# Shaping a minibinder against a GNAT family N-acetyltransferase

The target is a GNAT family N-acetyltransferase from Actinomycetes.

Target sequence: MLTVPALPALDVPGPWQTTVESWTRFTGSLRLRGPNGEAVVAVERCAAGRLRDAYPVGARDVELLIHTGLRAENLPEILRPLVRAVRAADPGCRRVVYAVTEGDRAGVEAAEATGFRYAVDVDLQDEQLSLLVAEPDWVTVTDMDLDHVPGT

Starting minibinder: MSLEEFVRRVEEALRRLDPRRVRAAEVPREPGEPALVRVVFEVGGRAYVVLVLEDGRVFVEYRNAPPDRERARELARIAEEALR

Computed backbone of the complex, before any changes:
């Protein structure tokens, strides 16, 4: 039986001004306001959410669902501080997940620019998603030699 | 079984695919999480991640490979059969 820890409070670094709109045990909503616009971010423990059966979720895995009128090229400015905030608040979190609609090349590229890896394609009830993941070094120790390729 | 024996079994299971640079490690886990081993290997210059649960279920992810659902499912099936 998997015990899911509560979401910790997140301290999102600047330049974003952050308002917590709701914060429950396993889900939360943040509004980020910055110089180029704003975003609403849903934060959810994967084990208590829609992705719970999509892959072998860790108890502390977190999904970020971003709702913004900003273009995909602005996504790294949102994702990067959020990943840092999650990692700082929850060092045991193996994986931060960002899902895009399958075929959304701009979304994939923007997330990869943040350091996410395109990990897997999954089917949910009404949609096909590409899952991108951000994982700390202690999870990816097996990958060390792959990152040593010259010129890449 | 030992991690070394597990790696050997995965290599044997995937031998017909000519895998290279197989690496495996147990993923640190929370109390109550099933044990999970993360395996990375290369086939045809493309790298995949294989996640193996203690009950024998296998999930395959891309590492440095183009997305290909059918390929990932094939690799998972091969590994699952060999680990049973």
């Amino acid at each position: 039986m998997l015990t899911v820890p509560a979401l910790p409070a997140l301290d999102v670094p600047g330049p974003w001004q952050t308002t917590v709109e709701s914060w429950t045990r396993f889900t939360g909503s943040l509004r980020l306001r910055g110089p180029n616009g704003e975003a609403v971010v849903a934060v959810e423990r994967c084990a208590a959410g829609r992705l719970r059966d999509a892959y072998p979720v860790g108890a502390r895995d977190v999904e970020l669902l971003i709702h913004t009128g900003l273009r995909a090229e602005n996504l790294p400015e949102i994702l990067r501080p959020l990943v840092r905030a999650v990692r700082a608040a929850d060092p045991g979190c193996r994986r931060v997940v960002y899902a895009v609609t399958e075929g959304d090349r701009a979304g994939v590229e923007a997330a990869e620019a943040t350091g996410f890896r395109y990990a897997v394609d999954v089917d949910l009830q009404d949609e096909q998603l590409s899952l991108l993941v951000a994982e700390p070094d202690w999870v990816t120790v097996t990958d060390m030699d792959l990152d040593h390729v010259p010129g890449t | 079984m030992s991690l070394e024996e597990f790696v050997r079994r995965v290599e044997e299971a995937l031998r017909r695919l000519d895998p290279r640079r197989v690496r495996a490690a147990e993923v640190p886990r929370e109390p109550g999480e099933p044990a999970l081993v993360r395996v990375v290997f290369e086939v045809g210059g493309r790298a995949y991640v294989v996640l193996v649960l203690e009950d024998g279920r296998v999930f395959v992810e891309y590492r440095n490979a183009p997305p290909d659902r059918e390929r990932a499912r094939e690799l998972a099936r091969i590994a699952e059969e060999a680990l049973r």

Every structure and every effect described here comes from computer prediction, not measurement.

## The binder's sheet and its flanking loops

Q: Is V40P/E61A deleterious to binding of the target?

A: Yes, it is predicted to be severely deleterious. In the starting design, our baseline, the binder's Glu61 on strand 4 forms salt bridges with the target's Arg95 and Arg117, while Val40 on strand 2 rests against the target's Thr142 and Leu146. The binder now shifts, leaving Ala61 against the target's Val120 and Pro40 against its Val149. Alanine cannot pair with arginine, and proline lacks the backbone NH a strand uses, so either could be responsible.

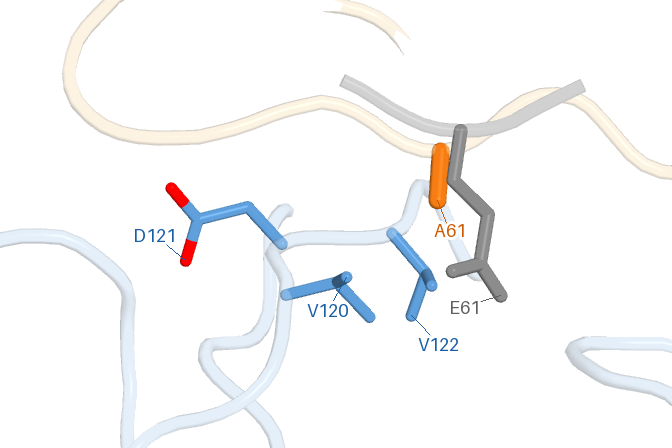
E61A near the target's Val120 and Asp121, with the old binder laid onto the new pose; in close-ups the old side chain is gray, the new one orange and target residues blue. In every panel, a dashed line is a polar contact in that particular model; only those that persist from model to model count as bonds in the text.

Q: In which direction does F59Y/R69S shift affinity?

A: Downward; predicted affinity drops steeply. On strand 4, Tyr59 keeps the phenylalanine's contacts with the target's Tyr55 and Pro56 and adds Ala54. On helix 2, however, Ser69 gives up the arginine's salt bridges to the target's Glu102 and Asp123. A short, neutral side chain facing that acidic patch is the likelier cause.

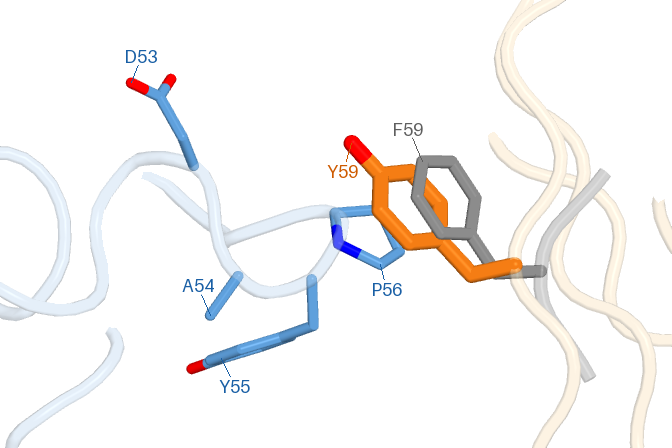
F59Y beside the target's Ala54, Tyr55 and Pro56.

Q: How would G32D/P67S change the interaction?

A: It would greatly weaken it, the model predicts. The binder's loop residue Gly32 only grazes the target. Asp32 hydrogen-bonds to the backbone of the target's Arg60 but brings negative charge near its Asp61. In another loop, Ser67 trades proline's contact with the target's Tyr118 for a hydrogen bond to Asp121, and the binder moves. Charge repulsion and lost packing may outweigh the new bonds.

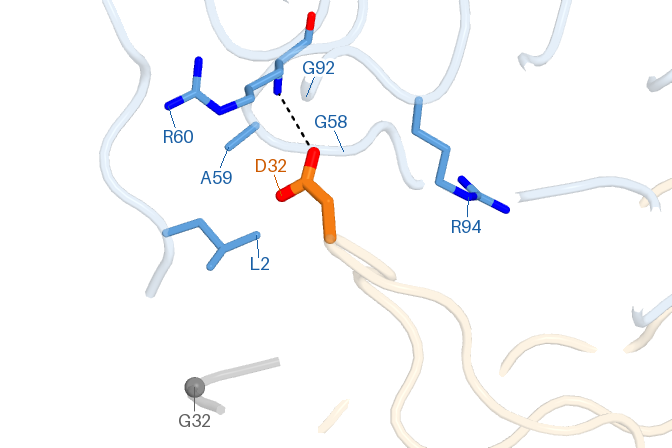
G32D near the target's Ala59, Arg60 and Arg94, with the old binder laid onto the new pose.

Q: Should we prioritize R38N/E61Y when choosing binders to make?

A: No; predicted binding falls sharply. The changes remove the salt bridge from Arg38, on strand 2, to the target's Asp143, along with both of Glu61's. The model cannot place this mutant reliably, so its new contacts are unknown.

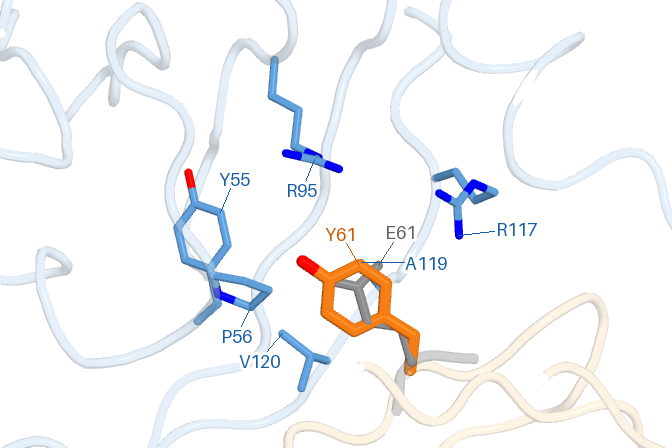
E61Y among the target's Tyr55, Arg95 and Arg117.

Q: Does L36Q/R73K reduce the binder's affinity?

A: Yes, predicted affinity decreases. Leu36 on strand 2 brushes the target's Arg94, and Gln36 brushes its Pro56 instead. On helix 2, arginine and lysine at 73 both just reach the target's Asp123. These faint contacts explain little, although the binder's strand 1 also loses its hold on the target's Arg94, Trp138 and Thr142.

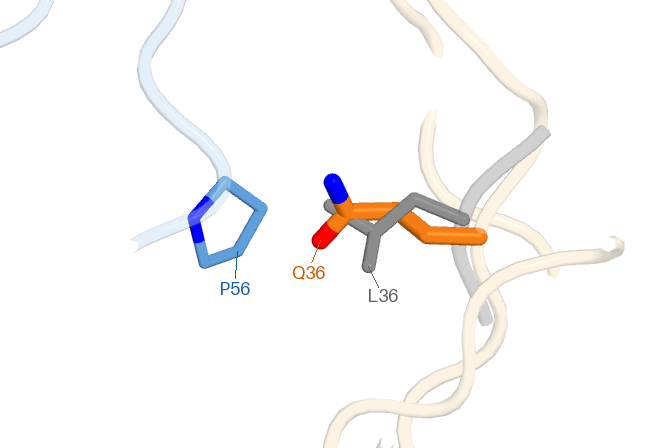
L36Q beside the target's Pro56, with the old binder laid onto the new pose.

Q: Is R23K/R38N deleterious to binding?

A: No, it is predicted to be advantageous, and this mutant becomes the baseline. Arg23 on strand 1 touched the target's Thr142. Arg38 bonded to the target's Thr142 and Asp143 but also lay near its like-charged Arg117. Neither replacement keeps a lasting contact. Elsewhere, the binder's Phe59 gains the target's Ala54, Glu61 gains Val120, and Arg73 forms a salt bridge with Asp123. Relieved repulsion may let the binder settle better, though neither change is tested alone. Since Asn38 is tolerated here, Tyr61 looks the likelier problem in R38N/E61Y.

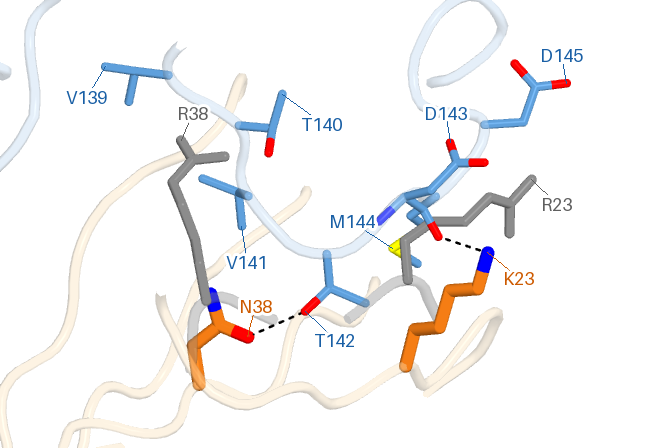
R38N and R23K opposite the target's Thr140, Thr142 and Asp143.

Q: Which way does R29S/E61I move affinity?

A: Downward, and by a long way in the prediction. The binder's loop residue Arg29 had hydrogen-bonded to the backbone of the target's Val57, and Glu61 had paired with the target's Arg95. No trustworthy arrangement emerges for the mutant. As with alanine and tyrosine, an uncharged isoleucine at 61 probably suits its arginine neighbors poorly.

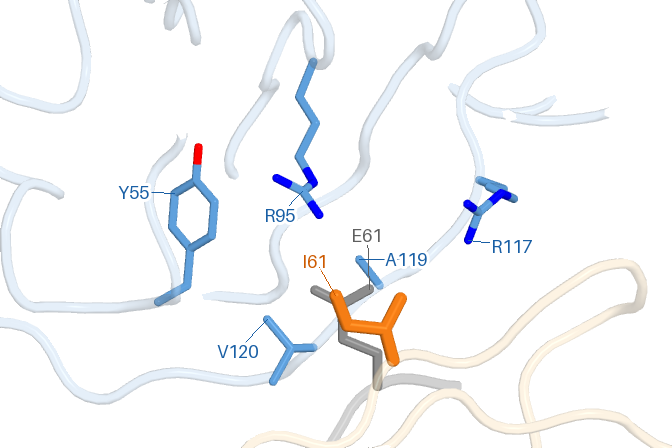
E61I near the target's Arg95, Arg117 and Val120.

## Helix 2 and the outer contacts

Q: What would R69K/R73M do to the interaction?

A: It is expected to weaken it. Arg69 forms salt bridges with the target's Asp121 and Asp123 and lies against its Gln128. Lys69 stays charged, pairing with the target's Glu102 and Asp123, but Met73 loses the arginine's bridge to Asp123. The acidic patch may prefer two positive partners, or arginine's broader hydrogen-bonding head.

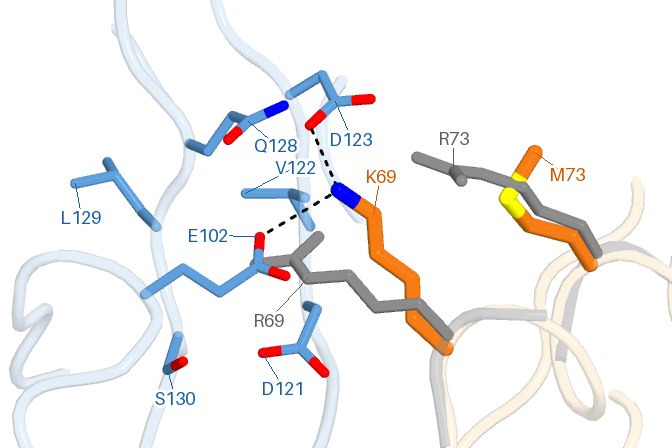
R69K and R73M facing the target's Glu102, Asp121 and Asp123.

Q: Does P28A/E42R deserve priority?

A: No, modelled binding falls. On strand 2, Arg42 touches the target's Leu146 and hydrogen-bonds to its backbone, where glutamate made no lasting contact. But Ala28 on strand 1 loses proline's backbone hydrogen bond to the target's Arg94, and the repositioned binder loses the salt bridge from its Glu30 to the target's Arg60. The added contact apparently does not compensate.

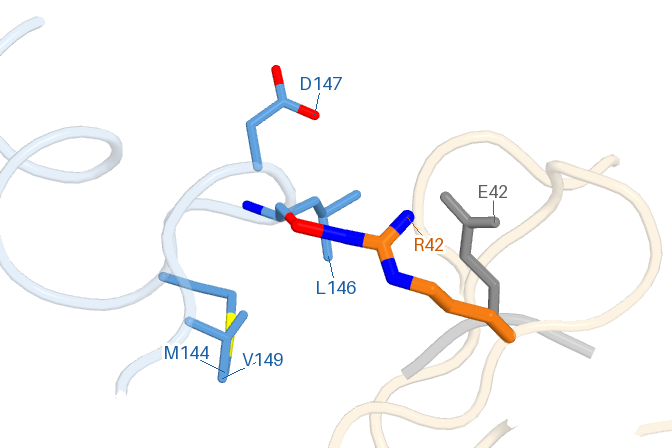
E42R near the target's Met144, Leu146 and Asp147.

Q: Does R21F/P67L lower affinity for the target?

A: Yes, computed affinity decreases greatly. The binder's loop residue Arg21 hydrogen-bonds to the target's His148, which Phe21 does not engage. Leu67 still touches the target's Tyr118, yet the binder's Tyr62 loses contacts with the target's Ala119, Val120 and Asp121. Proline's rigidity may help hold the neighboring strand 4 in place.

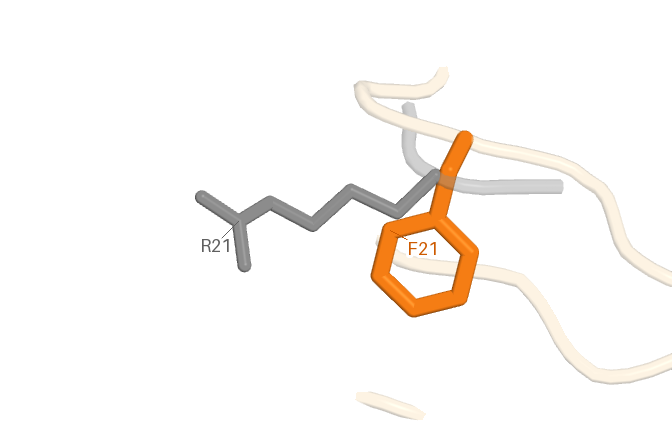
R21F, with the old binder laid onto the new pose and no target residue near enough to draw.

Q: Is A24Y/L36I harmful to binding?

A: Yes, it is predicted to be harmful. Tyr24 on strand 1 reaches the target's Pro150, where alanine had no partner, and Ile36 touches the target's Pro56 as leucine did. However, the binder's Leu51 loses Pro56, and Arg69 loses its bridge to the target's Asp123. Isoleucine's different branching may disturb the nonpolar cluster, though Tyr24 could also contribute.

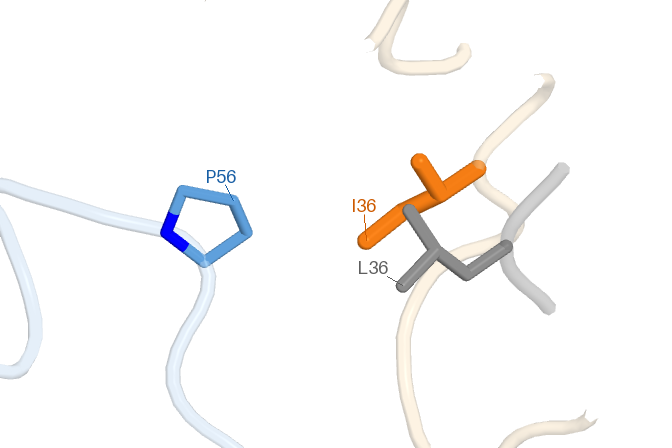
L36I beside the target's Pro56.

## Charges on the binder's sheet and helix

Q: In which direction does A47L/E61R shift affinity?

A: Steeply downward, by prediction. Ala47 on strand 3 only skims the target's Leu146 and Val149, and what leucine does there is unknown because the model finds no dependable complex. Arg61 puts positive charge where glutamate paired with the target's Arg95, so repulsion is a reasonable inference. It agrees with the other replacements of Glu61, all of which remove the acid.

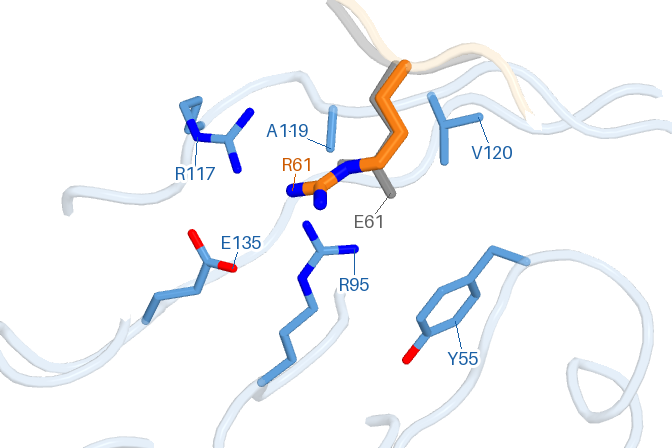
E61R near the target's Arg95 and Arg117, with the mutant laid onto the baseline's pose.

Q: How would R21L/K23E alter the interaction?

A: It would weaken it, according to the model. Leu21, like phenylalanine, loses the hydrogen bond to the target's His148. Lys23 had no lasting partner, whereas Glu23 sits against the target's Asp145, acid beside acid. The binder shifts, plausibly because this acidic stretch repels the added negative charge.

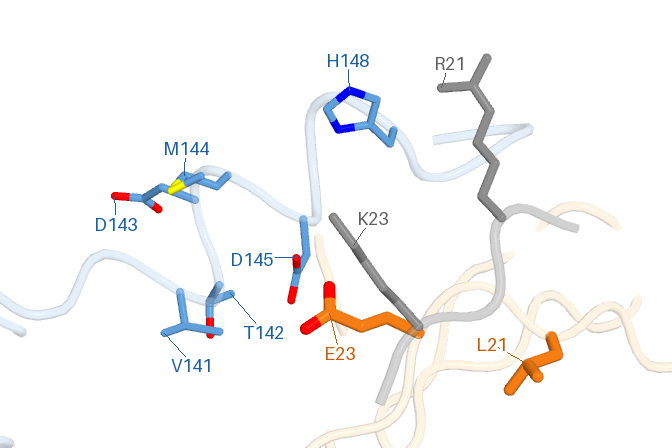
K23E and R21L near the target's Asp143, Asp145 and His148.

Q: Should we put R57E/R73Q high on the list to make?

A: No, predicted binding falls a long way. Arg57 on strand 4 lightly touches the target's Asp53, and Arg73 pairs with its Asp123. Neither Glu57 nor Gln73 holds a contact. Both changes remove positive charge opposite an aspartate, which probably costs attraction at two separate sites.

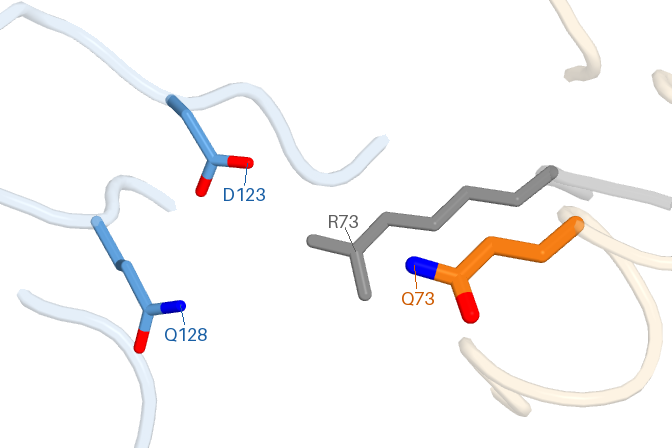
R73Q near the target's Asp123 and Gln128.

Q: Does L36A/R69Q reduce affinity?

A: Yes, predicted affinity drops sharply. Ala36 loses leucine's contact with the target's Pro56. Gln69 offers a hydrogen bond to the target's Asp121 in place of salt bridges to Asp121 and Asp123. The binder moves, and its Arg73 loses Asp123 too. Both the nonpolar cluster and the charge pairing seem to suffer.

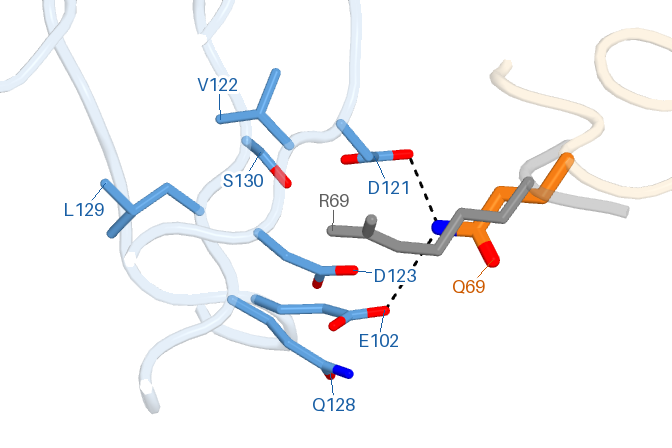
R69Q facing the target's Glu102, Asp121 and Asp123.

Q: Is Y62E/P67D deleterious to binding?

A: Yes, severely so in the prediction, which cannot settle on a placement. In the baseline, Tyr62 on strand 4 makes backbone hydrogen bonds with the target's Arg117 and Ala119, lies along its Tyr118 to Asp121, and hydrogen-bonds to Asp121. Pro67 also covers the target's Tyr118. Two acids remove that ring packing and would probably be repelled by Asp121.

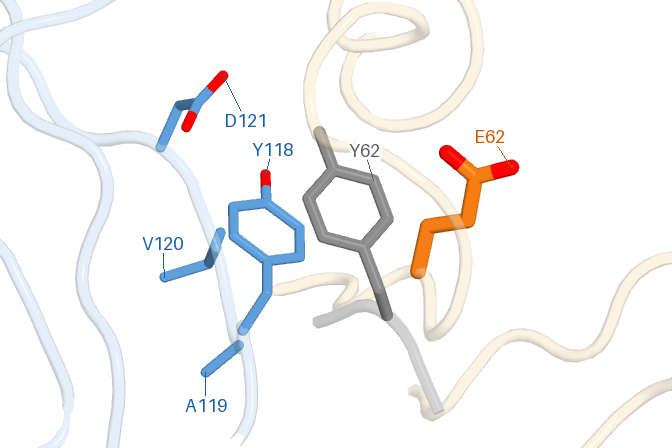
Y62E beside the target's Tyr118, Ala119, Val120 and Asp121.

## Strands 1 and 2 opposite the target's Asp143

Q: Which way does L36V/N38R shift affinity?

A: Downward; the computed loss is large. Unlike asparagine, Arg38 forms a salt bridge with the target's Asp143. But the shorter Val36 scarcely reaches the target's Pro56, and the binder's Leu51 loses Pro56 as the complex rearranges. Either the thinner packing or the returning arginine could be responsible; an extra salt bridge is no guarantee of a better prediction.

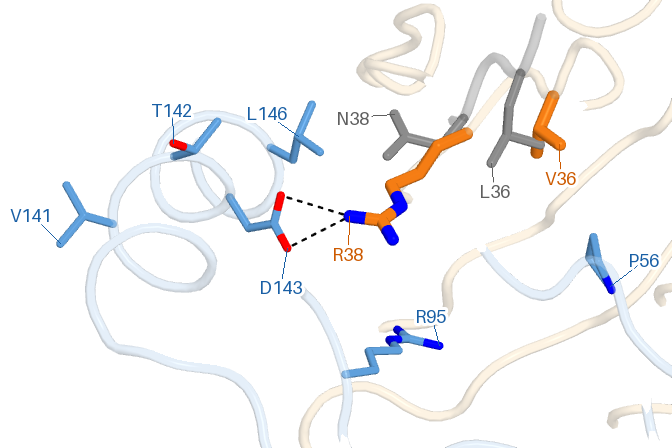
N38R and L36V with the target's Pro56, Arg95 and Asp143.

Q: How would P28R/A76K change the interaction?

A: It is predicted to strengthen it, and this mutant becomes the baseline. Arg28 gives up proline's backbone bond to the target's Arg94 and only brushes its Asp143. Position 76, on helix 2, makes no lasting contact as alanine or lysine. The binder shifts: Glu30 loses the target's Arg60, but Gly32 gains a backbone hydrogen bond with the target's Ala59, and Glu33 pairs with its Arg95, despite nearing its Asp61. The benefit seems indirect, perhaps from this reseated loop or from added positive charge, and neither change can be credited alone.

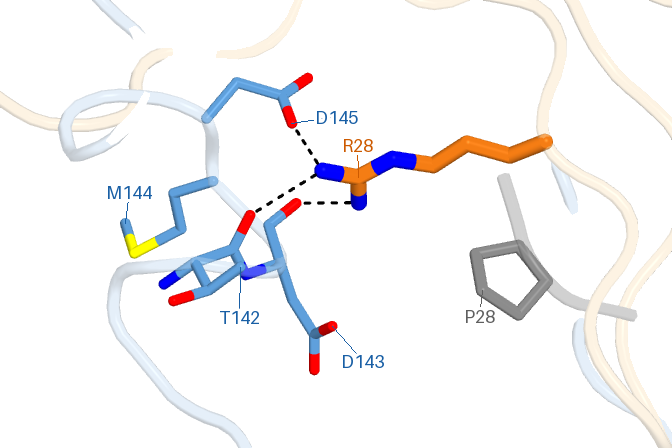
P28R near the target's Thr142, Asp143 and Asp145, with the old binder laid onto the new pose.

Q: Should we prioritize K23R/R28V?

A: There is no particular reason to; predicted binding is about the same, and the baseline stays. Neither lysine nor arginine at 23 holds on to the target, and Val28 loses only a faint touch on the target's Asp143. This suggests that neither Lys23 nor Arg28 is essential in itself.

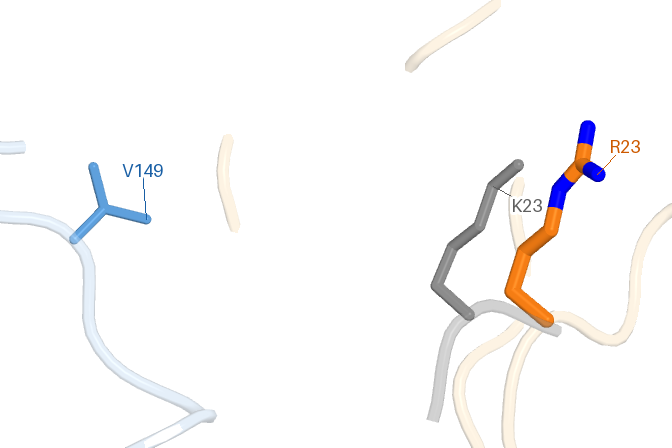
K23R with the target's Val149.

## What the target wants from a binder

The best design carries R23K/P28R/R38N/A76K. It is predicted to bind far better than the starting design, with a confidently modelled interface.

Final sequence: MSLEEFVRRVEEALRRLDPRRVKAAEVRREPGEPALVNVVFEVGGRAYVVLVLEDGRVFVEYRNAPPDRERARELKRIAEEALR

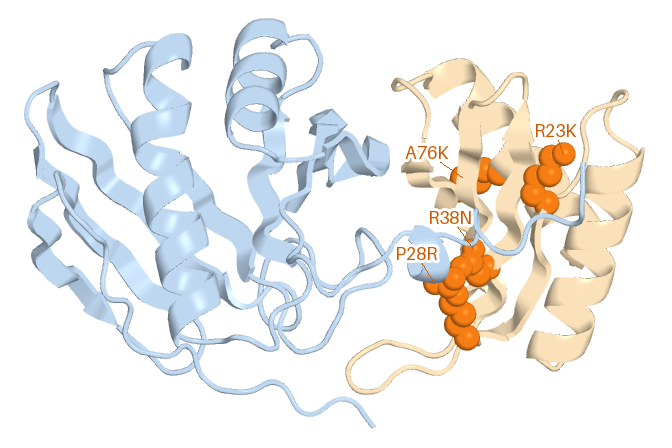
The whole final complex, with the target pale blue, the binder pale orange and side chains that differ from the start as orange spheres.

None of the four new side chains is a main contact, so they probably help by changing how the binder sits. Every mutant carries two changes, which makes preferences at single positions inferences.

The predictions favor pairing the binder's strand 4 with the target's strand from Arg117 to Asp121. Tyr62 supplies backbone hydrogen bonds and an aromatic ring, and Pro67 covers the target's Tyr118. Glutamate is favored at 61: every replacement tried accompanies a large predicted loss, although in the final model it touches the target's Val120 without a lasting salt bridge.

Around the target's Pro56, the predictions favor a nonpolar cluster of the binder's Pro34, Leu36, Leu51, Leu53 and Phe59. Mutants with glutamine, isoleucine, alanine or valine at 36 all fare worse. Nearby, they favor keeping the binder's Gly32 against the target's Ala59, and its Glu33 paired with the target's Arg94 and Arg95.

Opposite the target's acids, they favor arginine. The binder's Arg69 pairs with Glu102 and Asp121, and its Arg57 with Asp53. Arg73 also seems worth keeping, though its bridge to the target's Asp123 comes and goes.

They disfavor added acids near the target's Asp53, Asp61, Asp121 or Asp145, and arginine at binder positions 38 and 61, near the target's own arginines. They also argue against trading the packing at Pro56 or along strand 4 for an isolated new contact at the rim.